Q: Which surface of the target does this nanobody cover?

A: The target is an archaeal ArnR1-like winged helix-turn-helix domain-containing protein. The nanobody covers its N-terminal strand and a neighbouring, largely hydrophobic helical patch. Every structure and binding verdict here comes from prediction, not measurement.

Q: Here is the target: MSYHRTLSDAKLSILNAIYKSGGFVNSLEELVDLTGYDKAQLSYHINGSADSKGLVELGLVDVVRQERGRLGVKLTALGKIFLTGREN

And the starting binder: QVQLVESGGGLVQPGGSLRLSCAASGFTFSNNINIWVRQAPGKGPEWIAYIYGSRIGYRDDSTKGRFTISRDNAKNTLYLQMTSLKPEDTALYYCARLSRGIPYQFYRGPGTQVTVSS

Predicted structure:
Amino acid sequence: MSYHRTLSDAKLSILNAIYKSGGFVNSLEELVDLTGYDKAQLSYHINGSADSKGLVELGLVDVVRQERGRLGVKLTALGKIFLTGREN
Amino acid sequence: QVQLVESGGGLVQPGGSLRLSCAASGFTFSNNINIWVRQAPGKGPEWIAYIYGSRIGYRDDSTKGRFTISRDNAKNTLYLQMTSLKPEDTALYYCARLSRGIPYQFYRGPGTQVTVSS
């Protein structure tokens, strides 16, 4: 059966913060600074939970593991199209 | 009422080909971002390719060059042509639609199973 979801304002805010940073943010700490969400809120929206689709699952970002346990977040090509609506 | 229904999955040997279809009702494909996504058992979803207006994009690489997205507006149908299939392509394949607007919306179909095995 088909299903439908509305994308939350929090997820859109996170996507926009990454986009304004050139499509990549080097750490979750940087995203905390850019969005005002704490790390638990960011993890919930990026990685999702048992009952909620995250931005990774929606295909809009990738998480990039970096040296010393840092987690970068990259906007995918799909995420860029979703935000910009490049119609022409 | 937006509905998306996939078909064309099945069991195929490595090296084989399949063409997946996604029939849409309740909207036209030309006005929305249309996407093929797959989800292998125990893994998260992985988008494969999208089409939006005249623009087509592919996710990096294990599938690019082997998978081709297309659409037929007269039939309101999205396609994924898959060739040189490998066991790691085994997954549930579904189409999705992203509507930019207020609010932003996400739709998907129930999917069609692709199993690549000898």
């Amino acid at each position: 059966m088909s299903y439908h979801r509305t994308l939350s304002d929090a997820k859109l805010s996170i996507l926009n913060a990454i986009y304004k940073s050139g499509g990549f943010v080097n750490s979750l700490e940087e995203l905390v600074d850019l969005t005002g969400y704490d790390k638990a809120q960011l993890s919930y929206h990026i990685n999702g939970s048992a009952d909620s689709k995250g931005l990774v699952e929606l295909g809009l970002v990738d998480v990039v593991r970096q040296e010393r346990g840092r987690l970068g977040v990259k906007l995918t090509a799909l995420g860029k199209i979703f935000l910009t609506g490049r119609e022409n | 009422q937006v509905q998306l229904v996939e078909s064309g999955g099945g069991l195929v040997q490595p090296g084989g080909s399949l063409r997946l279809s996604c029939a849409a009702s309740g909207f036209t494909f030309s006005n929305n971002i249309n996407i093929w996504v797959r989800q292998a058992p125990g893994k998260g979803p992985e988008w494969i390719a999208y089409i939006y207006g005249s623009r087509i994009g592919y996710r990096d690489d294990s599938t690019k060059g082997r998978f081709t997205i297309s659409r037929d507006n007269a039939k309101n149908t999205l396609y994924l042509q898959m060739t040189s299939l490998k066991p790691e392509d085994t997954a549930l394949y579904y189409c999705a639609r992203l509507s930019r607007g207020i609010p932003y919306q996400f739709y998907r179909g129930p999917g069609t199973q692709v199993t690549v095995s000898s």

Numbering runs sequentially along each chain, with no antibody scheme. In the binder's CDR3 loop, Arg100 hydrogen-bonds to the backbone of target Phe82 and Leu83 and lies against Phe82, Thr84 and Gly85. Would you expect p.Arg100Pro to loosen the binder's hold?

A: Yes, the predicted hold loosens relative to the baseline, meaning the best design so far. The variant cannot be placed reliably. Proline donates no hydrogen bonds and restricts the loop, and either could matter.

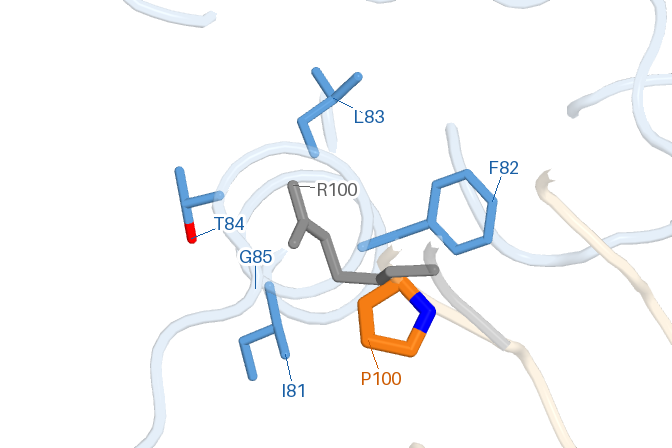
Binder p.Arg100Pro near target Ile81 to Gly85, with the old side chain gray, the new one orange and target residues blue. The close-ups each come from a single predicted structure, whose polar contacts are dashed; some don't hold up in repeat predictions, and the text doesn't count them.

Q: Is p.Arg100Ile, which replaces the same backbone-binding arginine, predicted to make a weaker binder?

A: Yes, weaker in the prediction, again with no dependable placement. Isoleucine offers hydrophobic surface, but probably cannot make up for arginine's reach and hydrogen bonding at the end of the target helix.

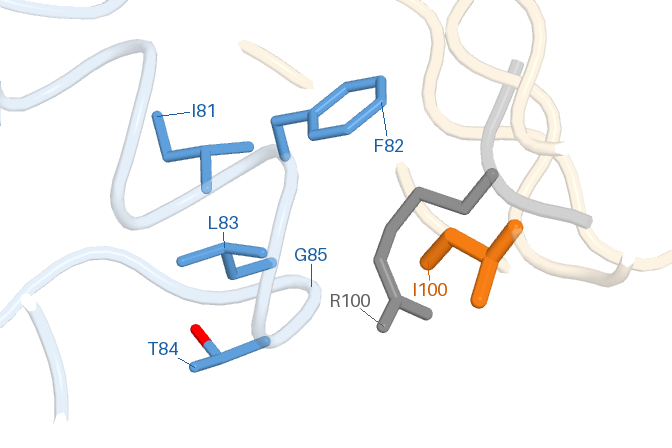
Binder p.Arg100Ile beside target Phe82, Leu83, Thr84 and Gly85.

Q: CDR3's Tyr104 pairs its backbone with target Leu7 and rests against Leu12 and Phe82. Is p.Tyr104Leu worth a trial?

A: Probably not; binding is predicted to fall. Its new contacts are too uncertain to describe. Leucine is hydrophobic, but may cover this patch less well than a broad aromatic ring.

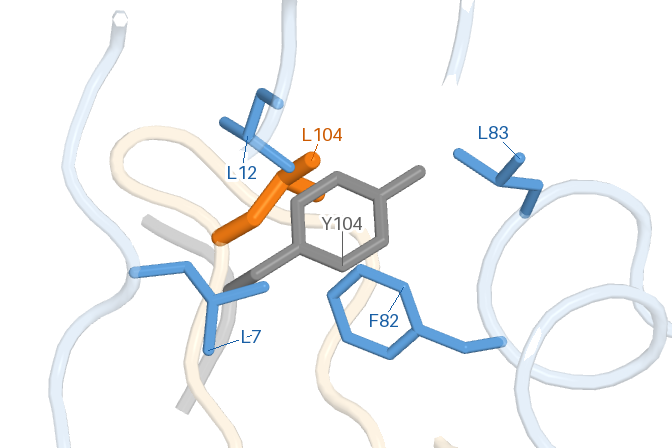
Binder p.Tyr104Leu among target Leu7, Leu12, Phe82 and Leu83.

Q: Further along CDR3, Tyr107 leans on target His4. Does p.Tyr107Gln make the modelled association less stable?

A: No, it is predicted to become more stable, and this becomes the baseline. Gln107 still meets target His4. Binder Arg55 gains contact with target Arg86, while binder Arg100 and Arg108 hydrogen-bond to the target backbone at Ile81 and Met1, respectively. Binder Leu4 loses its bond to target Ser2, and binder Pro103 eases off target Thr6. The slimmer side chain may let the binder settle differently.

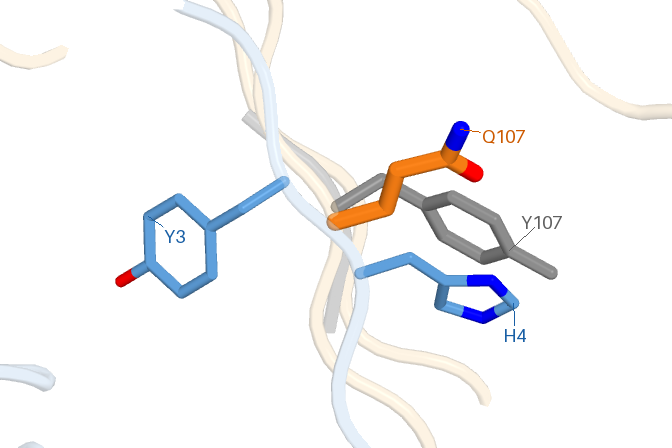
Binder p.Tyr107Gln next to target Tyr3 and His4.

Q: In CDR1, Ile33 sits against target Ile81 and Phe82. Would you expect p.Ile33Val to loosen the hold?

A: Yes, the computed hold loosens. Val33 only grazes target Leu78 and Phe82. Binder Arg100 loses its bond to target Ile81, though binder Pro103 regains target Thr6. Valine, a carbon smaller, probably leaves the hydrophobic contact underfilled.

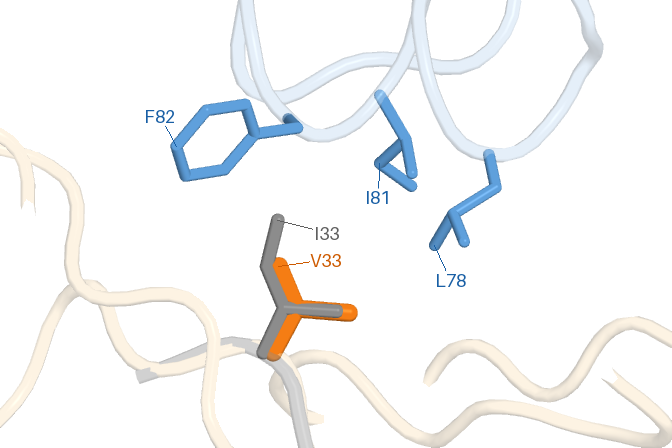
Binder p.Ile33Val facing target Leu78, Ile81 and Phe82.

Q: In CDR3, Pro103 brushes target Thr6, while binder Phe106 touches target Tyr3 and Leu58 and pairs backbones with Arg5. Do p.Pro103Arg and p.Phe106Tyr together make a weaker predicted binder?

A: No, a stronger one is predicted, and both join the baseline. Arg103 finds no lasting target partner, Tyr106 keeps phenylalanine's contacts, and binder Arg100 loses its bond to target Ile81. These contacts don't explain the gain, and neither substitution can be credited alone.

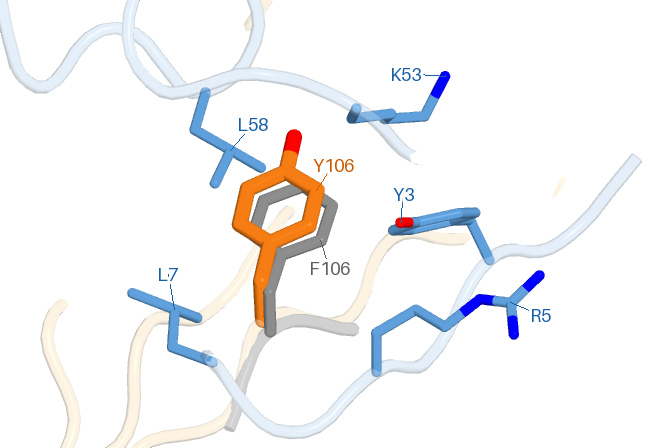
Binder p.Phe106Tyr with target Tyr3, Arg5, Leu7, Lys53 and Leu58.

Q: Binder Ile33 and Arg100 both touch target Phe82, the arginine also bonding to the backbone there. Is combining p.Ile33Val and p.Arg100Pro worth it?

A: Probably not; predicted binding falls sharply, and no trustworthy arrangement emerges. Each was unfavorable alone on an earlier baseline, so lost packing and lost hydrogen bonds plausibly compound.

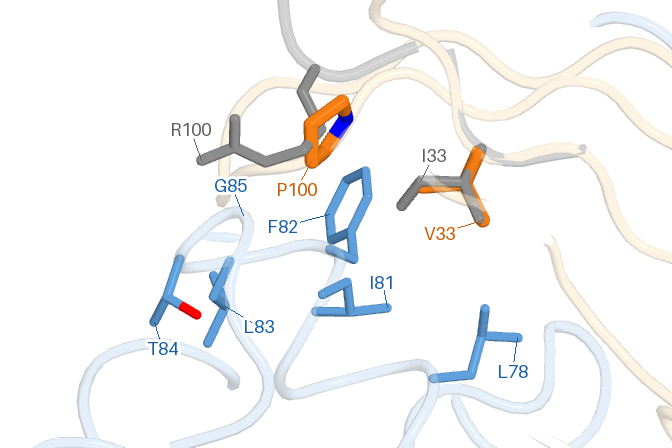
Binder p.Arg100Pro and p.Ile33Val, overlaid on the earlier pose, near target Leu78 and Ile81 to Gly85.

Q: CDR2's Ile56 has no persistent target contact, and binder Gln107 touches target His4. Do p.Ile56Thr and p.Gln107Tyr make the modelled association less stable?

A: Yes, much less stable in the prediction. Thr56 stays unengaged and Tyr107 still touches target His4. Binder Leu4 and Tyr94 gain hydrogen bonds to target Ser2 and Glu57, respectively, but binder Ile33 shifts from target Ile81 to Leu78, and binder Trp47 loses its Gly59 backbone bond and Ala77 contact on the target. Undoing the earlier glutamine gain probably contributes, though threonine's share is unknown.

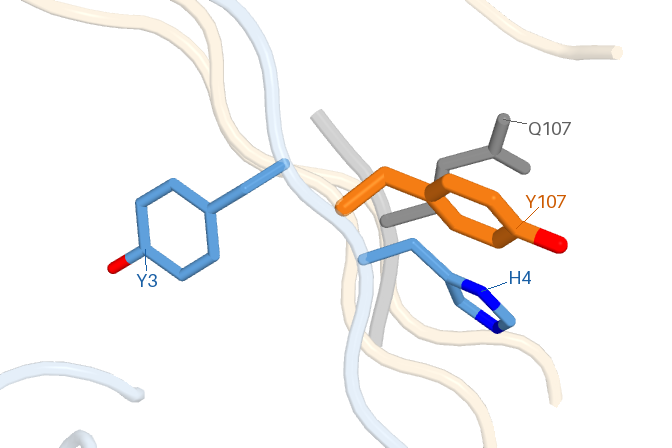
Binder p.Gln107Tyr beside target Tyr3 and His4.

Q: Back at binder Ile33, against target Ile81 and Phe82, would you expect p.Ile33Arg to loosen the hold?

A: Yes, the predicted hold loosens greatly, leaving the binder's position unresolved. A long, charged side chain probably fits poorly among these hydrophobic residues, where burying a charge is costly.

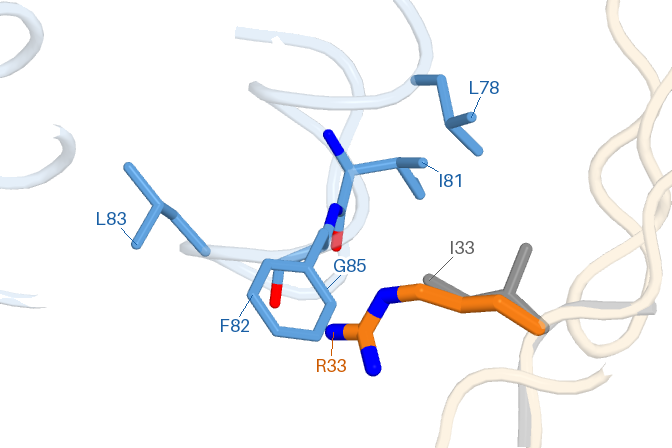
Binder p.Ile33Arg, overlaid on the earlier pose, by target Leu78, Ile81 and Phe82.

Q: In CDR3, Ser99 skims target Phe82, and binder Gln105 touches and hydrogen-bonds to target His4. Are p.Ser99Asp and p.Gln105Gly expected to make a weaker binder?

A: Yes, a far weaker one is predicted. Asp99 still skims target Phe82, while Gly105 only brushes target His4, Arg5 and Thr6. Binder Arg100 gains a bond to target Ile81, and binder Gln107 reaches target Tyr3. Glycine's missing side chain and flexibility may hurt, as may aspartate's charge near a hydrophobic patch; the trial cannot separate them.

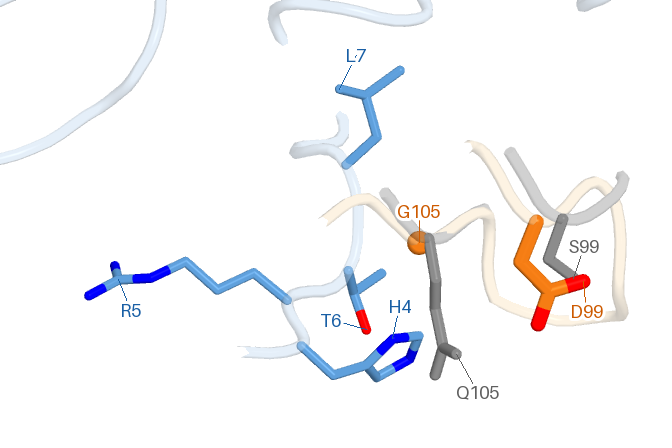
Binder p.Gln105Gly and p.Ser99Asp with target His4 to Leu7.

Q: CDR2's Tyr52 lies over target Ile81 and Gly85. I'm thinking about p.Tyr52Asn. Worth it?

A: Probably not; binding is expected to drop. Asn52 hydrogen-bonds to the backbone of target Gly85, but the ring's packing disappears. Binder Ile33 loses target Phe82, and the binder's framework Pro45 and Trp47 rearrange their contacts. The new bond apparently cannot repay the lost surface.

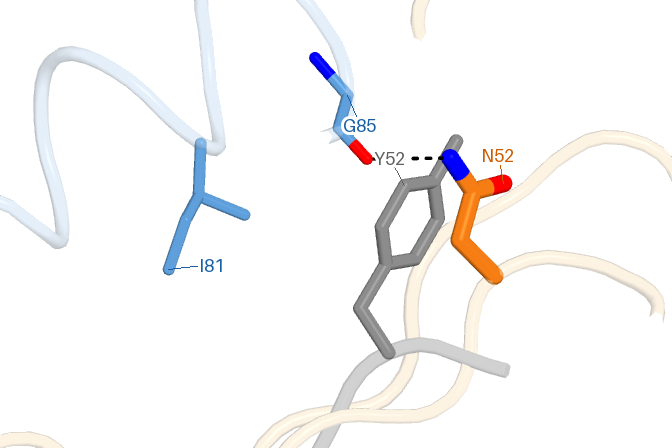
Binder p.Tyr52Asn beside target Ile81 and Gly85.

Q: Binder Tyr104 still pairs with target Leu7 and touches Leu12 and Phe82. Does p.Tyr104Val make the computed association less stable?

A: Yes, predicted stability falls. Val104 keeps the backbone pairing and touches target Leu7, Leu12 and Phe82. Binder Leu98 loses target Leu78, while binder Arg100 gains a bond to target Ile81. As with leucine, a smaller aliphatic group may fill the space less fully.

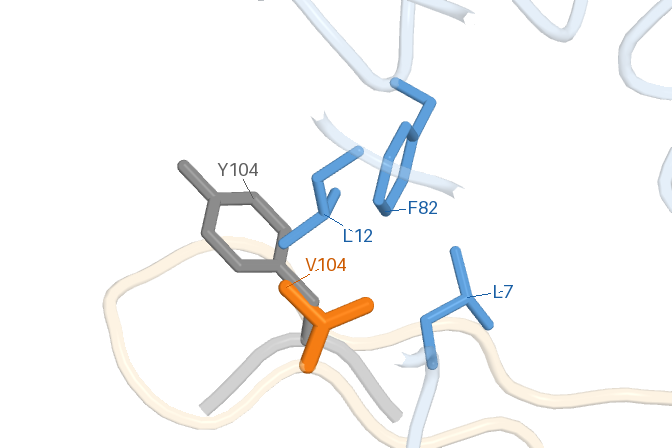
Binder p.Tyr104Val among target Leu7, Leu12 and Phe82.

Q: Would you expect p.Arg100Leu to loosen the hold, given the arginine's bonds to the backbone of target Phe82 and Leu83?

A: Yes, by a large predicted margin, and the complex has no reliable geometry. Like proline and isoleucine, leucine lacks side-chain hydrogen-bond donors, which suggests this site needs more than hydrophobic bulk.

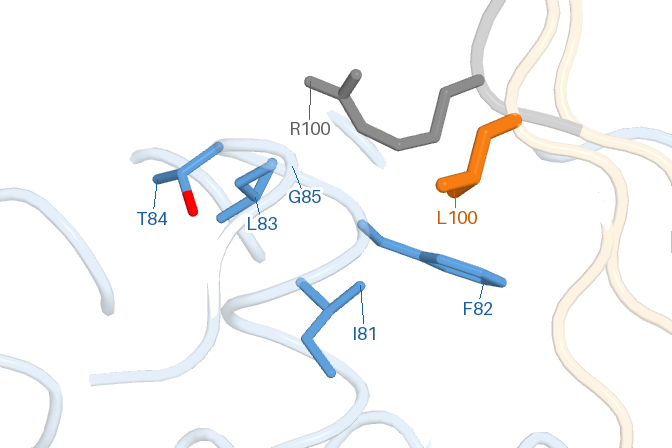
Binder p.Arg100Leu near target Ile81 to Gly85.

Q: Binder Ser99 makes only glancing contact with target Phe82. Does p.Ser99Ile make a weaker predicted binder?

A: No, predicted binding is about the same, so the baseline stays. Ile99 just grazes target His4 and Phe82, and binder Trp47 loses target Ala77. The added bulk seems to find little to grip.

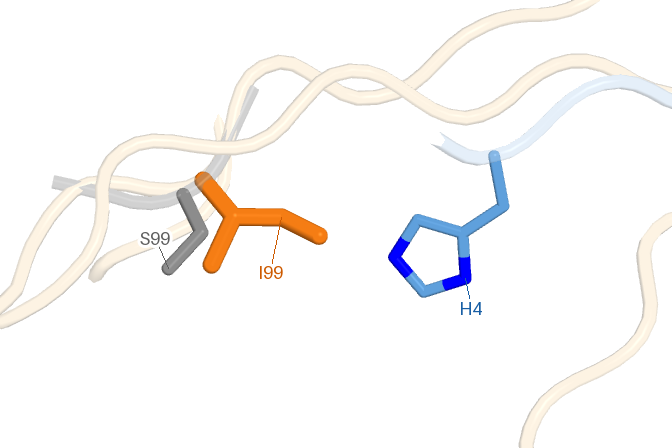
Binder p.Ser99Ile near target His4.

Q: CDR3's Leu98 nestles against target Leu78 and Phe82. Is p.Leu98Tyr worth it?

A: Probably, yes. A gain in binding is predicted, and it enters the baseline. Tyr98 keeps those contacts, adds target Leu60 and hydrogen-bonds to the backbone of target Leu58. Binder Arg55 and Arg100 gain bonds to the target backbone at Gly85 and Thr84, respectively, though binder Gln105 loses its bond to target His4. Binder Arg108 also moves clear of the like-charged target Lys53. Tyrosine likely suits a hydrophobic site with a polar backbone group at its edge.

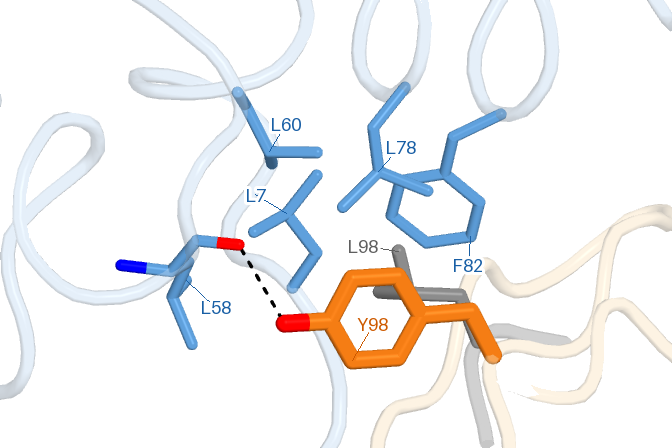
Binder p.Leu98Tyr among target Leu58, Leu60, Leu78 and Phe82.

Q: Binder Tyr104 now contacts target Leu7, Leu12, Phe82 and Leu83, hydrogen-bonding to the Leu83 backbone, and binder Gln105 touches target Thr6. Do p.Tyr104Phe and p.Gln105Ser make the modelled association less stable?

A: Yes, it is predicted to be less stable. Phe104 retains the packing and the backbone pairing with target Leu7 but loses the Leu83 bond, and Ser105 touches target His4 instead. The missing hydroxyl is a plausible cause, although serine may contribute.

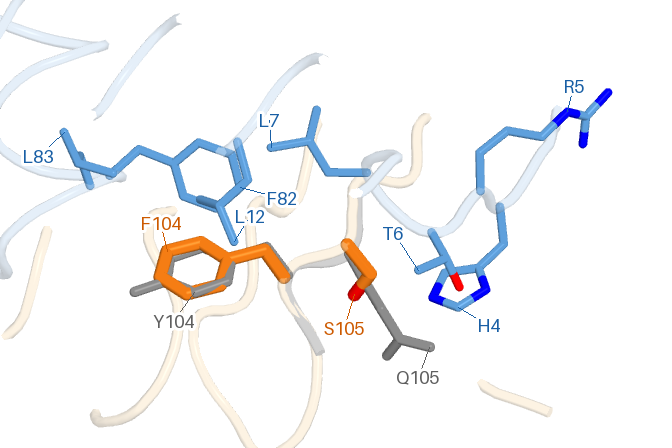
Binder p.Tyr104Phe and p.Gln105Ser with target His4 to Leu7, Leu12, Phe82 and Leu83.

Q: Binder Tyr106 sits among target Tyr3, Arg5, Leu7 and Leu58. Would you expect p.Tyr106Trp to loosen the hold?

A: Yes, the modelled hold loosens. Trp106 keeps the backbone pairing with target Arg5 but trades Leu7 for Lys53, and binder Arg108 loses its bond to target Met1. The larger ring may fit awkwardly beside the strand.

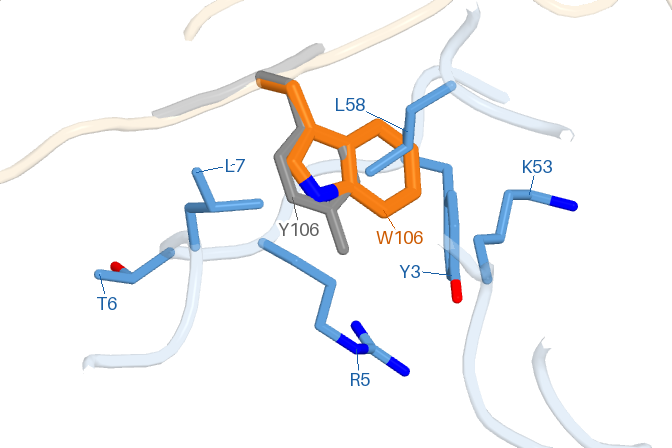
Binder p.Tyr106Trp with target Tyr3, Arg5, Leu7, Lys53 and Leu58.

Q: Binder Ile56 now brushes target Glu87, and binder Arg100 bonds to the backbone of target Phe82, Leu83 and Thr84. Are p.Ile56Thr and p.Arg100Leu predicted to make a weaker binder?

A: Yes, far weaker by prediction, with no credible placement. The leucine substitution alone is already very costly on an earlier baseline, so it could account for this; threonine's effect remains unknown.

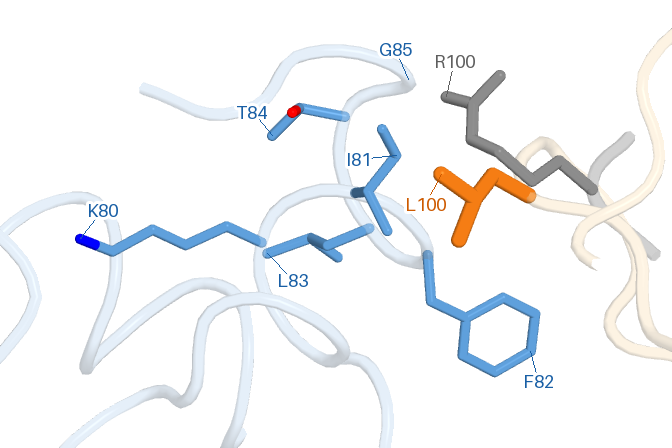
Binder p.Arg100Leu, overlaid on the earlier pose, near target Lys80 to Gly85.

Q: Binder Tyr98 bonds to the backbone of target Leu58 and touches Leu60, Leu78 and Phe82. Is p.Tyr98Phe worthwhile?

A: Probably not; computed binding declines. Phe98 contacts target Leu7, Leu58, Leu60, Leu78 and Phe82, but the hydrogen bond is gone, and binder Arg100 disengages from target Thr84 and Gly85. Since only the hydroxyl is removed, it probably helps anchor the loop.

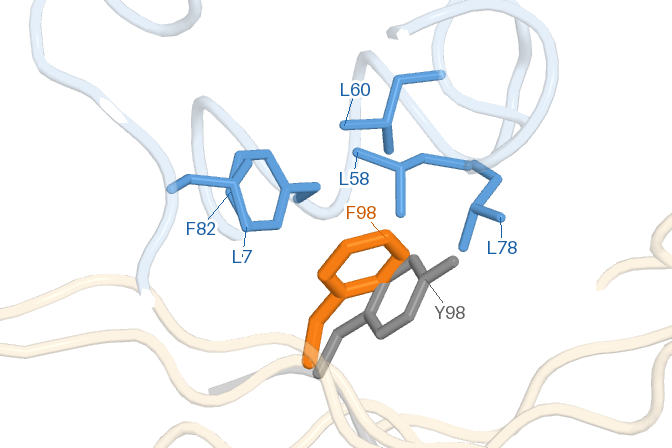
Binder p.Tyr98Phe among target Leu7, Leu58, Leu60, Leu78 and Phe82.

Q: Which design comes out best overall?

A: The one carrying p.Leu98Tyr, p.Pro103Arg, p.Phe106Tyr and p.Gln107 in place of the starting Tyr107. It is predicted to bind far better than the start, with a confidently modelled interface.

Its sequence is: QVQLVESGGGLVQPGGSLRLSCAASGFTFSNNINIWVRQAPGKGPEWIAYIYGSRIGYRDDSTKGRFTISRDNAKNTLYLQMTSLKPEDTALYYCARYSRGIRYQYQRGPGTQVTVSS

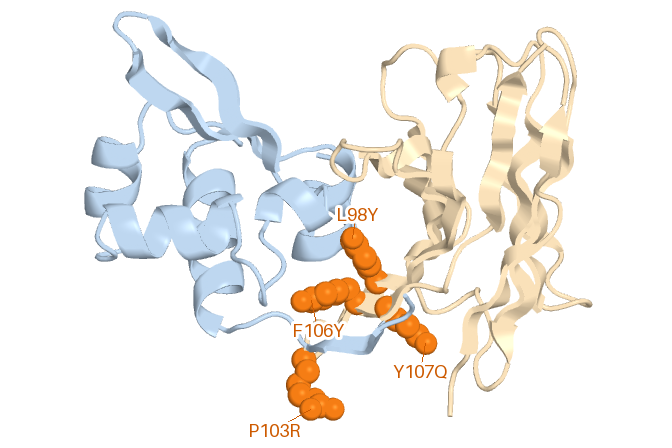
The whole final complex, with the target pale blue, the binder pale orange and side chains that differ from the start as orange spheres.

Q: So what does this target want from a binder?

A: The predictions favor backbone pairing from binder positions 104, 106 and 108 to target Leu7, Arg5 and Tyr3, alongside hydrophobic cover over target Leu78, Ile81 and Phe82. Binder Ile33 and Tyr52 help supply that cover. Binder Tyr98, and probably Tyr104, do best by combining a ring with a hydroxyl that reaches target backbone, while binder Arg100 supplies long-reaching donors at the helix end.

Along the strand, the predictions prefer glutamine to tyrosine at binder position 107, and support Arg103 and Tyr106 as a pair. In the binder, they argue against nonpolar replacements at 100, shrinking or charging 33, smaller side chains at 52 or 104, and tryptophan at 106. Shortening Gln105 also looks risky, though that evidence comes only from paired substitutions.